# Antibody Fv substitutions against an ArsR/SmtB metalloregulator

The target was a metalloregulator ArsR/SmtB family transcription factor from Pseudomonadota.

Target sequence: MATRAQQREQSAADALAALGNRTRLRVFKLLVRAGPQGTNIGTIQRLLGVPATTLGHHLGTLAAAGLVSQDRRGREVICTANFKAIGEVLAYVKEECCAGVTFDEGSRAA

Starting Fv, numbered sequentially along each chain: VH: QVQLVQSGAEVKKPGASVKVSCKAFGYTFTSHAMHWVRQAPGQGLEWVGWIFIDYGFINYAQKFQGRVTMTRDTSISTAYMELSRLRSDDTAVYYCARDLFGGLGLDIWGQGTMVTVSS VL: DIQMTQSPSSVSASVGDRVTIACRASESIRNKLNWYQQRPGKAPQLLIYAASNLESGVPSRFSGSGSGTDFTLTINSLQPEDFATYYCQQIYMLTATFGGGTKLEIK

Predicted complex (target, then binder):
Amino acid sequence: MATRAQQREQSAADALAALGNRTRLRVFKLLVRAGPQGTNIGTIQRLLGVPATTLGHHLGTLAAAGLVSQDRRGREVICTANFKAIGEVLAYVKEECCAGVTFDEGSRAA
Amino acid sequence: QVQLVQSGAEVKKPGASVKVSCKAFGYTFTSHAMHWVRQAPGQGLEWVGWIFIDYGFINYAQKFQGRVTMTRDTSISTAYMELSRLRSDDTAVYYCARDLFGGLGLDIWGQGTMVTVSS
Amino acid sequence: DIQMTQSPSSVSASVGDRVTIACRASESIRNKLNWYQQRPGKAPQLLIYAASNLESGVPSRFSGSGSGTDFTLTINSLQPEDFATYYCQQIYMLTATFGGGTKLEIK
């Protein structure tokens, strides 16, 4: 059973892997700009010039990593970025910035 | 060592505003979202919203949209929730709670702040 | 917002009993479901996170299961300190909502 720290690390790694693609990064940033209300898939496709099937795969990858949700509203699918998740990932990466590197593995601390 | 300490009880009249504070100790304040949750007497827990401290991202429950404002002051590790145009049914204990990471729960809760709205 | 339906609203049980509490989400929340215990006059305390993981210090008689929309909390061999109110909570994406609560009372 993974510890909470290990789960946090894994979630950050998964999110970064999902963003490690030029198209997925552009999709995600577009949804960040759209805000909490999100936007529909058609708008994403038109603004980014990405074929529908390719966009579907990318949205699926982002959703699997917890970075995007897709909500069907009649004929539309509304996509929304997970602002909390990206904030958590960025905070994880930059925690302890500039604290220096000290390794004292021979020390026994209480 | 990790704890959240909230401001004291408030008594308000209908139509007024209240601002509750939540001071964080013992962890990196900017790395987490802070949630606000309220509980009317004898009732269940009701989510009000969250603020992600570092970037100031917010999301409010639809019921409170337009009446609630969540802010923070990172220099003193303090989060705030302000609720305006108070009504008698806003009478509740208001909690702040730390979100460690999405889906991992609200692991540290403040002691609660009783807000009473009466004429 | 995602609605959380919790049942039963109350249950009477004896020390040593096994109790199961159900929580249903109005749409899939994957495993983003948490359980809290609240004793009278106290703030809630996290019991279980991500559907099935026990928070540090929580006794092994508590367990959680489920994914998608249907989740359960099980308490095996109830102890006197377990009589409290239990809440499920979804924390999927941008919102966090609580179930209505289940009051566990001594029979």

All structures and binding outcomes were computed, not measured.

## VH F52Y

Introduced into the starting Fv, which served as the reference, VH F52Y was a predicted setback for binding. Phe52 had lain against target Gly87 and Glu88, and the mutant could not be placed reliably. That helical surface may have left little room for an added hydroxyl.

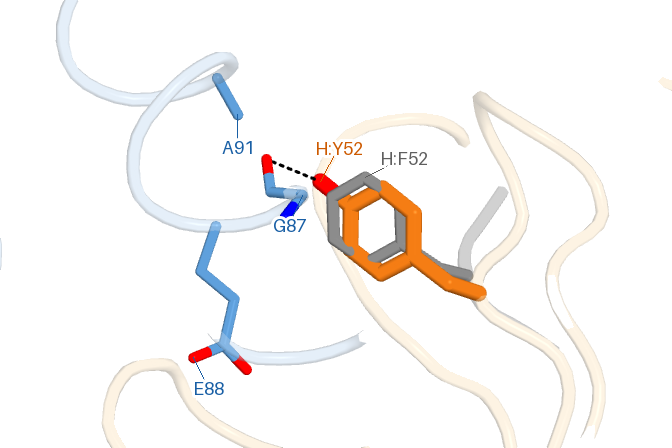
VH F52Y, with the old side chain gray, the new one orange, and target Gly87, Glu88 and Ala91 blue. Throughout, dashed lines are the polar contacts of just the one model drawn; some don't hold up in repeat predictions, and the text doesn't count them.

## VL R30V

VL R30V roughly matched the reference in predicted binding. Arg30 had hydrogen-bonded to the backbone of target Ala63 and Ala64, whereas valine made no consistent contact. Those bonds apparently contributed little.

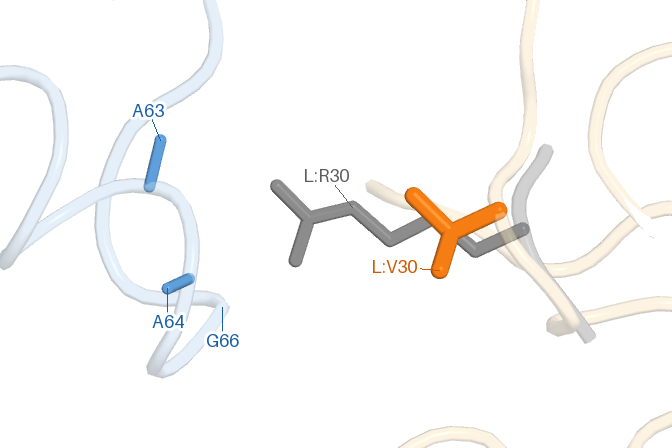
VL R30V beside target Ala63, Ala64 and Gly66.

## VH F57H

The VH F57H mutant looked like a worse binder than the reference in the prediction. Phe57 had rested on target Phe83, and the mutant's binding geometry was uncertain. The smaller, more polar histidine was plausibly a poorer partner for that nonpolar ring.

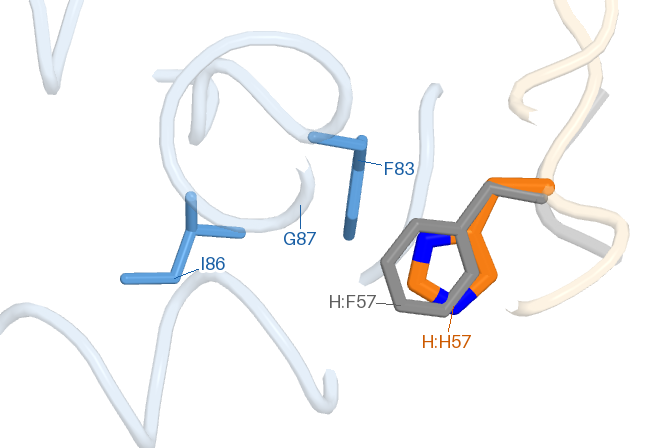
VH F57H with target Phe83, Ile86 and Gly87.

## VH Y55W

Relative to the reference, VH Y55W made the modelled interaction weaker. Tyr55 had touched target Gly87 and Leu90. The larger indole may have fitted this helix poorly, but no dependable model of the mutant was available to show it.

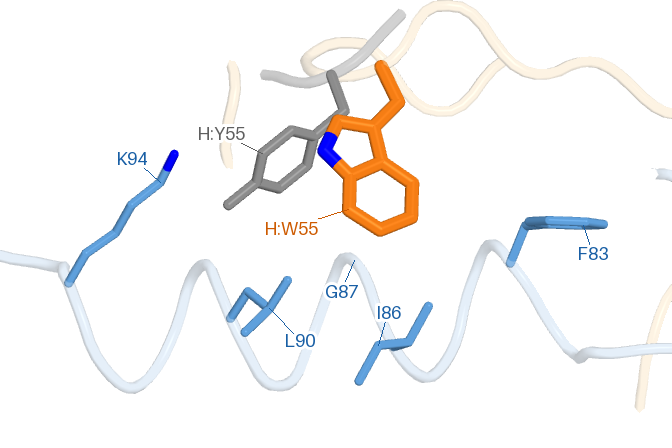
VH Y55W near target Gly87, Leu90 and Lys94.

## VH L104Y

The predicted affinity of the VH L104Y mutant came out behind that of the reference. Leu104 had packed against target Arg4 and Gln7, with a backbone hydrogen bond to Arg4. Tyrosine's contacts were unresolved, though its long, rigid ring might have crowded this arrangement.

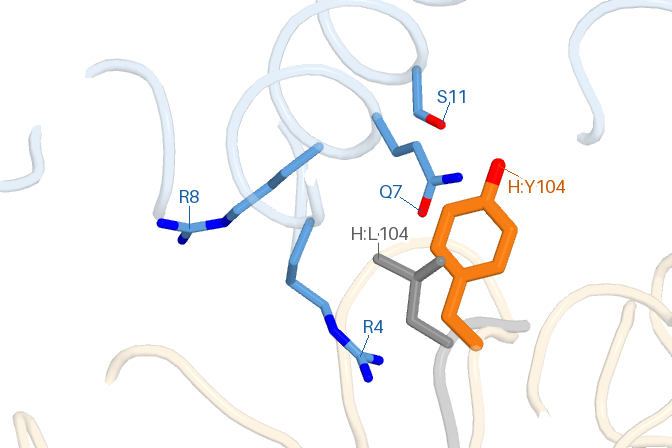
VH L104Y with target Arg4, Gln7, Arg8 and Ser11.

## VL L94N

With VL L94N, the modelled association with the target seemed to hold. Leucine's packing against target Asn82 gave way to hydrogen bonding from asparagine to the backbone of target Ala81 and Phe83. The exchange appeared about even, and the reference kept leucine.

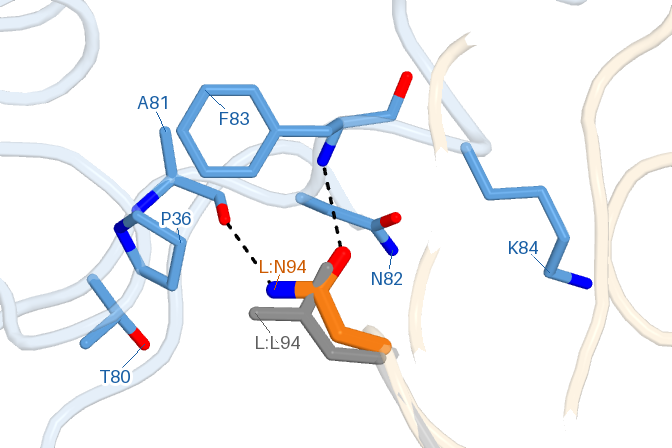
VL L94N beside target Ala81, Asn82 and Phe83.

## VL R30Q

Introduced into the reference, VL R30Q was a neutral substitution for predicted binding. Glutamine can donate hydrogen bonds, yet it did not maintain arginine's links to the backbone of target Ala63 and Ala64. As with valine, losing those links and the positive charge had no evident cost.

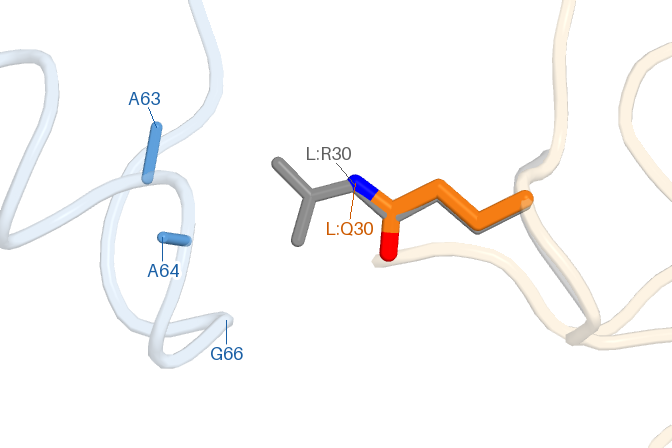
VL R30Q near target Ala63, Ala64 and Gly66.

## VH A33Y

VH A33Y underperformed the reference in computed binding. Ala33 had sat against target Lys84, which also met VH Trp50 and VH Asp99. The mutant had no trustworthy placement, but such close surroundings suggested too little space for tyrosine.

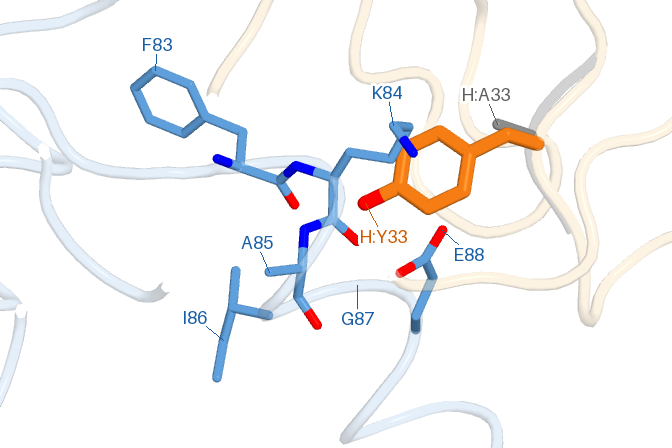
VH A33Y laid onto the reference pose, with target Phe83 through Glu88.

## VH D107Q

The VH D107Q mutant was predicted to be a worse binder than the reference. Asp107 had formed a salt bridge with target Arg4. The new contacts could not be established, but a neutral amide cannot reproduce that charge pairing, which was the likely loss.

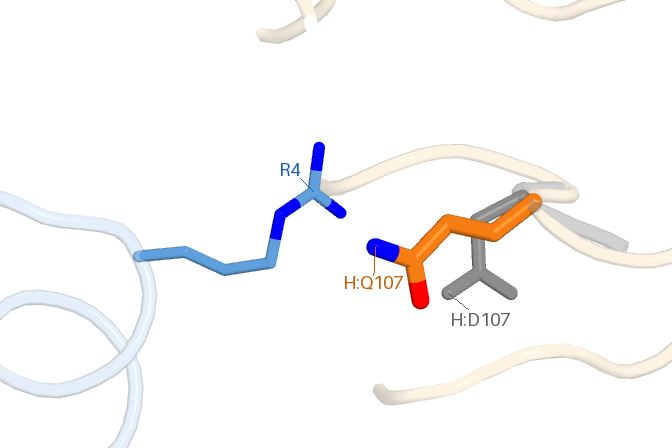
VH D107Q beside target Arg4.

## VH F52A

Relative to the reference, VH F52A weakened the predicted interaction. The substitution removed the ring that had covered target Gly87 and Glu88, and the bound arrangement became uncertain. Taken with the tyrosine result, this suggested a close preference for phenylalanine's size and nonpolar edge.

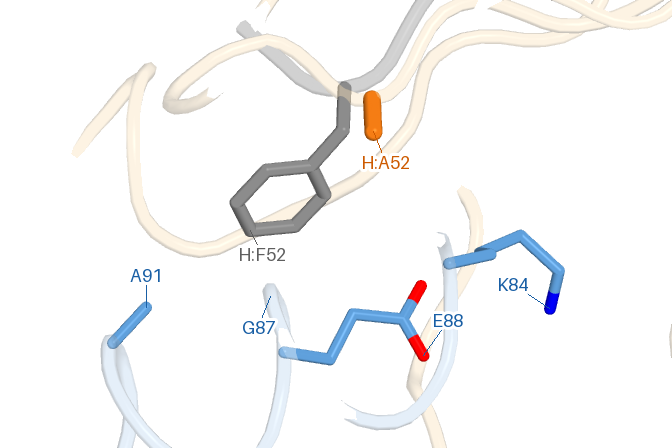
VH F52A with target Lys84, Gly87, Glu88 and Ala91.

## VH S31A

The computed affinity of the VH S31A mutant fell behind that of the reference. Ser31 had both touched and hydrogen-bonded to target Glu95. Removing a hydroxyl suited to that carboxylate was a plausible cause, although the mutant gave no reliable complex to inspect.

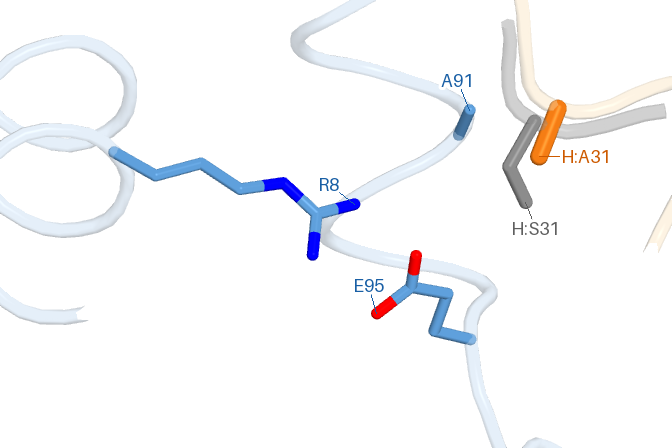
VH S31A near target Arg8, Ala91 and Glu95.

## VH G102F

With VH G102F, the modelled association seemed to improve, and this mutant became the reference. Gly102 had offered only a backbone hydrogen bond to target Glu88. Phenylalanine kept that bond and added packing against target Gly66, Ala85 and Val89, probably helping by covering a largely nonpolar patch.

Elsewhere, VH His32 and Leu100 gained contact with target Arg8. The improvement came despite VH Arg98 approaching the similarly charged target Arg4, VH Tyr55 leaving target Gly87 and Leu90, and VH Phe57 leaving target Phe83.

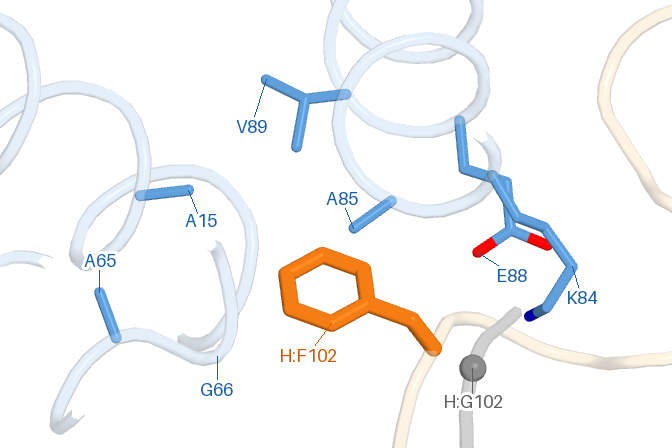
VH G102F with target Gly66, Ala85, Glu88 and Val89.

## VH F101G

Introduced alongside G102F, VH F101G was a predicted improvement for binding and was carried forward. Phe101 had contacted target Arg8, Ser11, Ala12, Glu88, Val89 and Tyr92, while glycine only grazed Glu88.

The neighbouring VH Phe102, however, exchanged target Gly66 and Ala85 for Arg8 and Ser11, and VH Tyr55 regained target Gly87. VH His32 lost target Arg8. The adjacent phenylalanines may have competed for one site between the target's helices, with glycine supplying the room and flexibility for Phe102 to settle there.

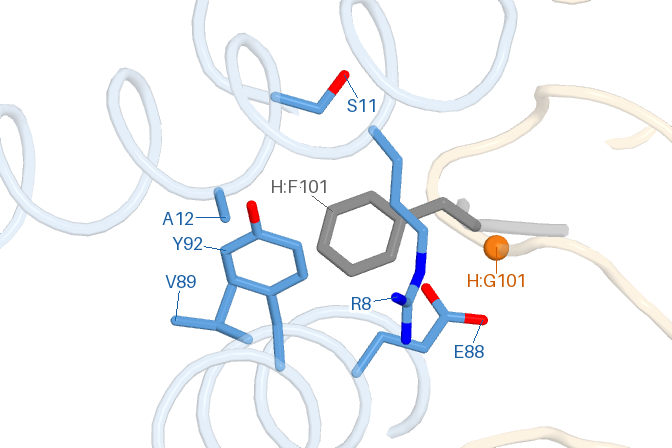
VH F101G with target Arg8, Ser11, Ala12, Glu88, Val89 and Tyr92.

## VH L100Y

VH L100Y outperformed the reference in predicted binding and joined the retained substitutions. Leucine and tyrosine both lay against target Arg4 and Arg8, so the partners alone did not explain the gain. An aromatic face may have suited the arginines better through cation–π attraction.

VH Leu104 also regained packing with target Arg4, and VH Arg98 no longer sat near that positive charge. Contacts from VH Thr28 to target Glu95 and from VL Tyr49 to the backbone of target Ala2 were lost.

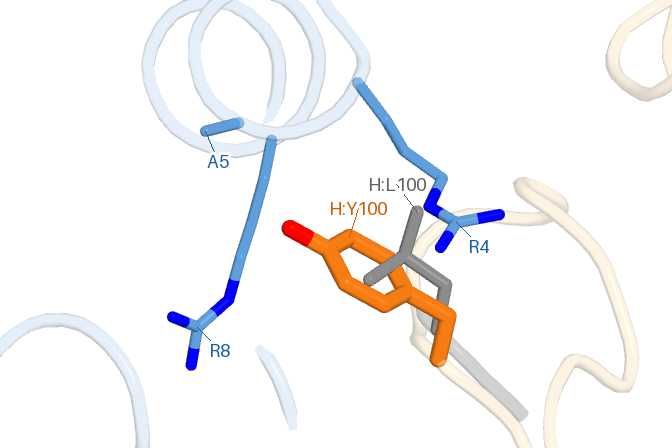
VH L100Y beside target Arg4, Ala5 and Arg8.

## VL L94K

In the prediction, the VL L94K mutant looked like neither a better nor a worse binder than the reference, and it was not retained. Leu94 had rested on target Asn82 and Phe83, whereas lysine merely brushed target Ser69 and Thr80. VH Tyr55 picked up target Leu90. Together with the asparagine result, this pointed to a tolerant position.

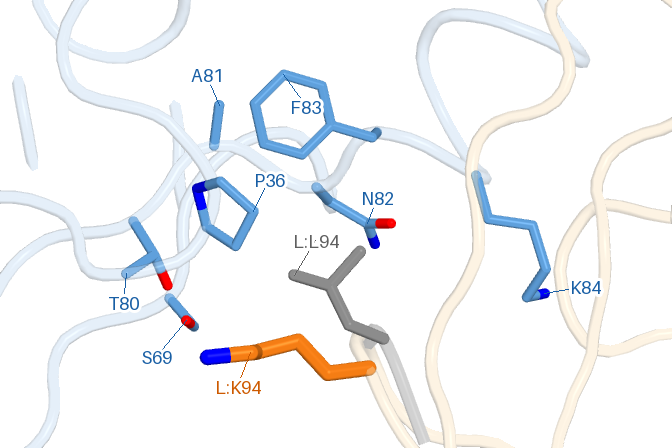
VL L94K near target Ser69, Thr80, Asn82 and Phe83.

## VH F102S

Relative to the reference, VH F102S made the computed interaction weaker. Serine preserved the backbone hydrogen bond to target Glu88 but lost the ring's packing against target Arg8, Ser11, Ala12, Glu88 and Val89. A new contact between VH Tyr55 and target Leu90 did not compensate. Since glycine and serine both made the backbone bond, phenylalanine's advantage probably lay in its side chain.

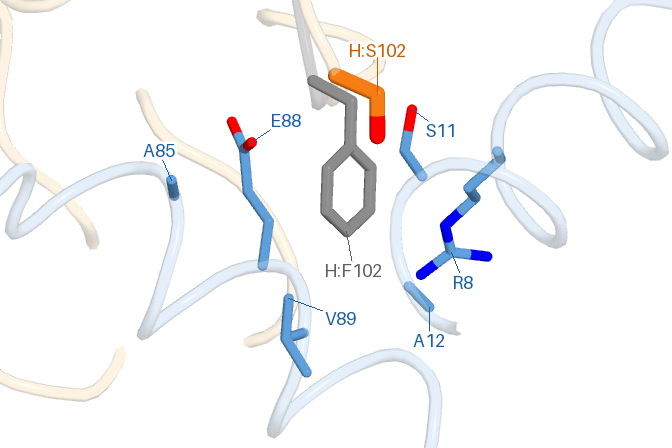
VH F102S with target Arg8, Ser11, Ala12, Glu88 and Val89.

## VH D99S

The predicted affinity of the VH D99S mutant came out far behind that of the reference. Asp99 had formed a salt bridge with target Lys84 while lying near the negatively charged target Glu88. No convincing bound structure emerged for the mutant. Losing the salt bridge seemingly cost much more than relieving the repulsion could repay.

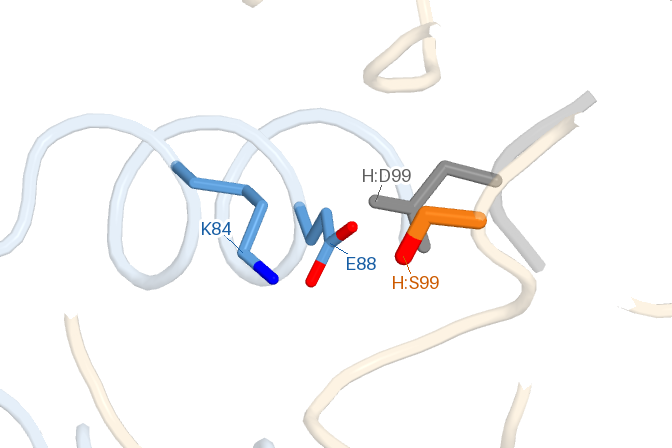
VH D99S beside target Lys84 and Glu88.

## VH L100Y/F101G/G102F

The best design overall carried VH L100Y/F101G/G102F, all in CDR-H3, with VL unchanged. Its predicted binding was far better than that of the starting Fv, and its interface was modelled with moderate confidence.

Final sequence: VH: QVQLVQSGAEVKKPGASVKVSCKAFGYTFTSHAMHWVRQAPGQGLEWVGWIFIDYGFINYAQKFQGRVTMTRDTSISTAYMELSRLRSDDTAVYYCARDYGFGLGLDIWGQGTMVTVSS VL: DIQMTQSPSSVSASVGDRVTIACRASESIRNKLNWYQQRPGKAPQLLIYAASNLESGVPSRFSGSGSGTDFTLTINSLQPEDFATYYCQQIYMLTATFGGGTKLEIK

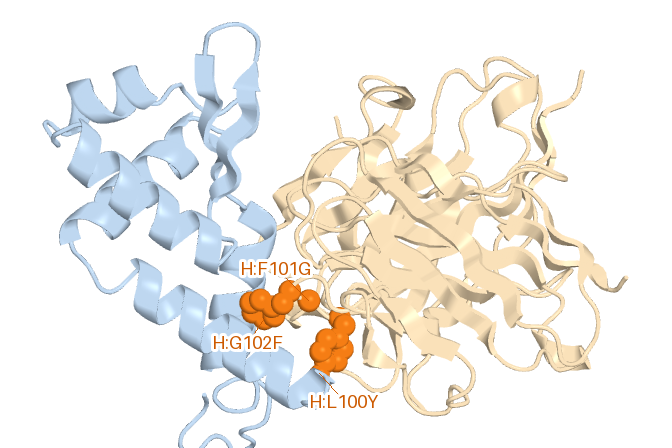
The whole final complex, with the target pale blue, the binder pale orange and the side chains that differ from the start as orange spheres.

## What the predictions favored for this target

The predictions favored an aromatic, glycine, aromatic pattern in CDR-H3. VH Tyr100 lay against target Arg4 and Arg8, while VH Phe102 spanned target Arg8, Ser11 and Ala12 on one helix and Glu88 and Val89 on another. The benefit of VH Gly101 was tested only with Phe102 present.

They also favored acidic partners for the target's basic residues, above all VH Asp99 for Lys84, and also VH Asp107 for Arg4. Salt bridges from VH Asp54 to target Lys94 and from VL Glu55 to target Arg4 were present but untested. Along target Phe83 to Glu95, the preferred side chains were the rings of VH Phe52, Tyr55 and Phe57, the hydroxyl of VH Ser31 and the small VH Ala33. VL positions 30 and 94 tolerated the substitutions tried without benefiting from them.

The changes to avoid, by these predictions, were neutralizing VH Asp99 or Asp107, removing the VH Ser31 hydroxyl, stripping the ring from VH 52 or 102, making the ring more polar at VH 52 or 57, and putting larger aromatics at VH 33, 55 or 104.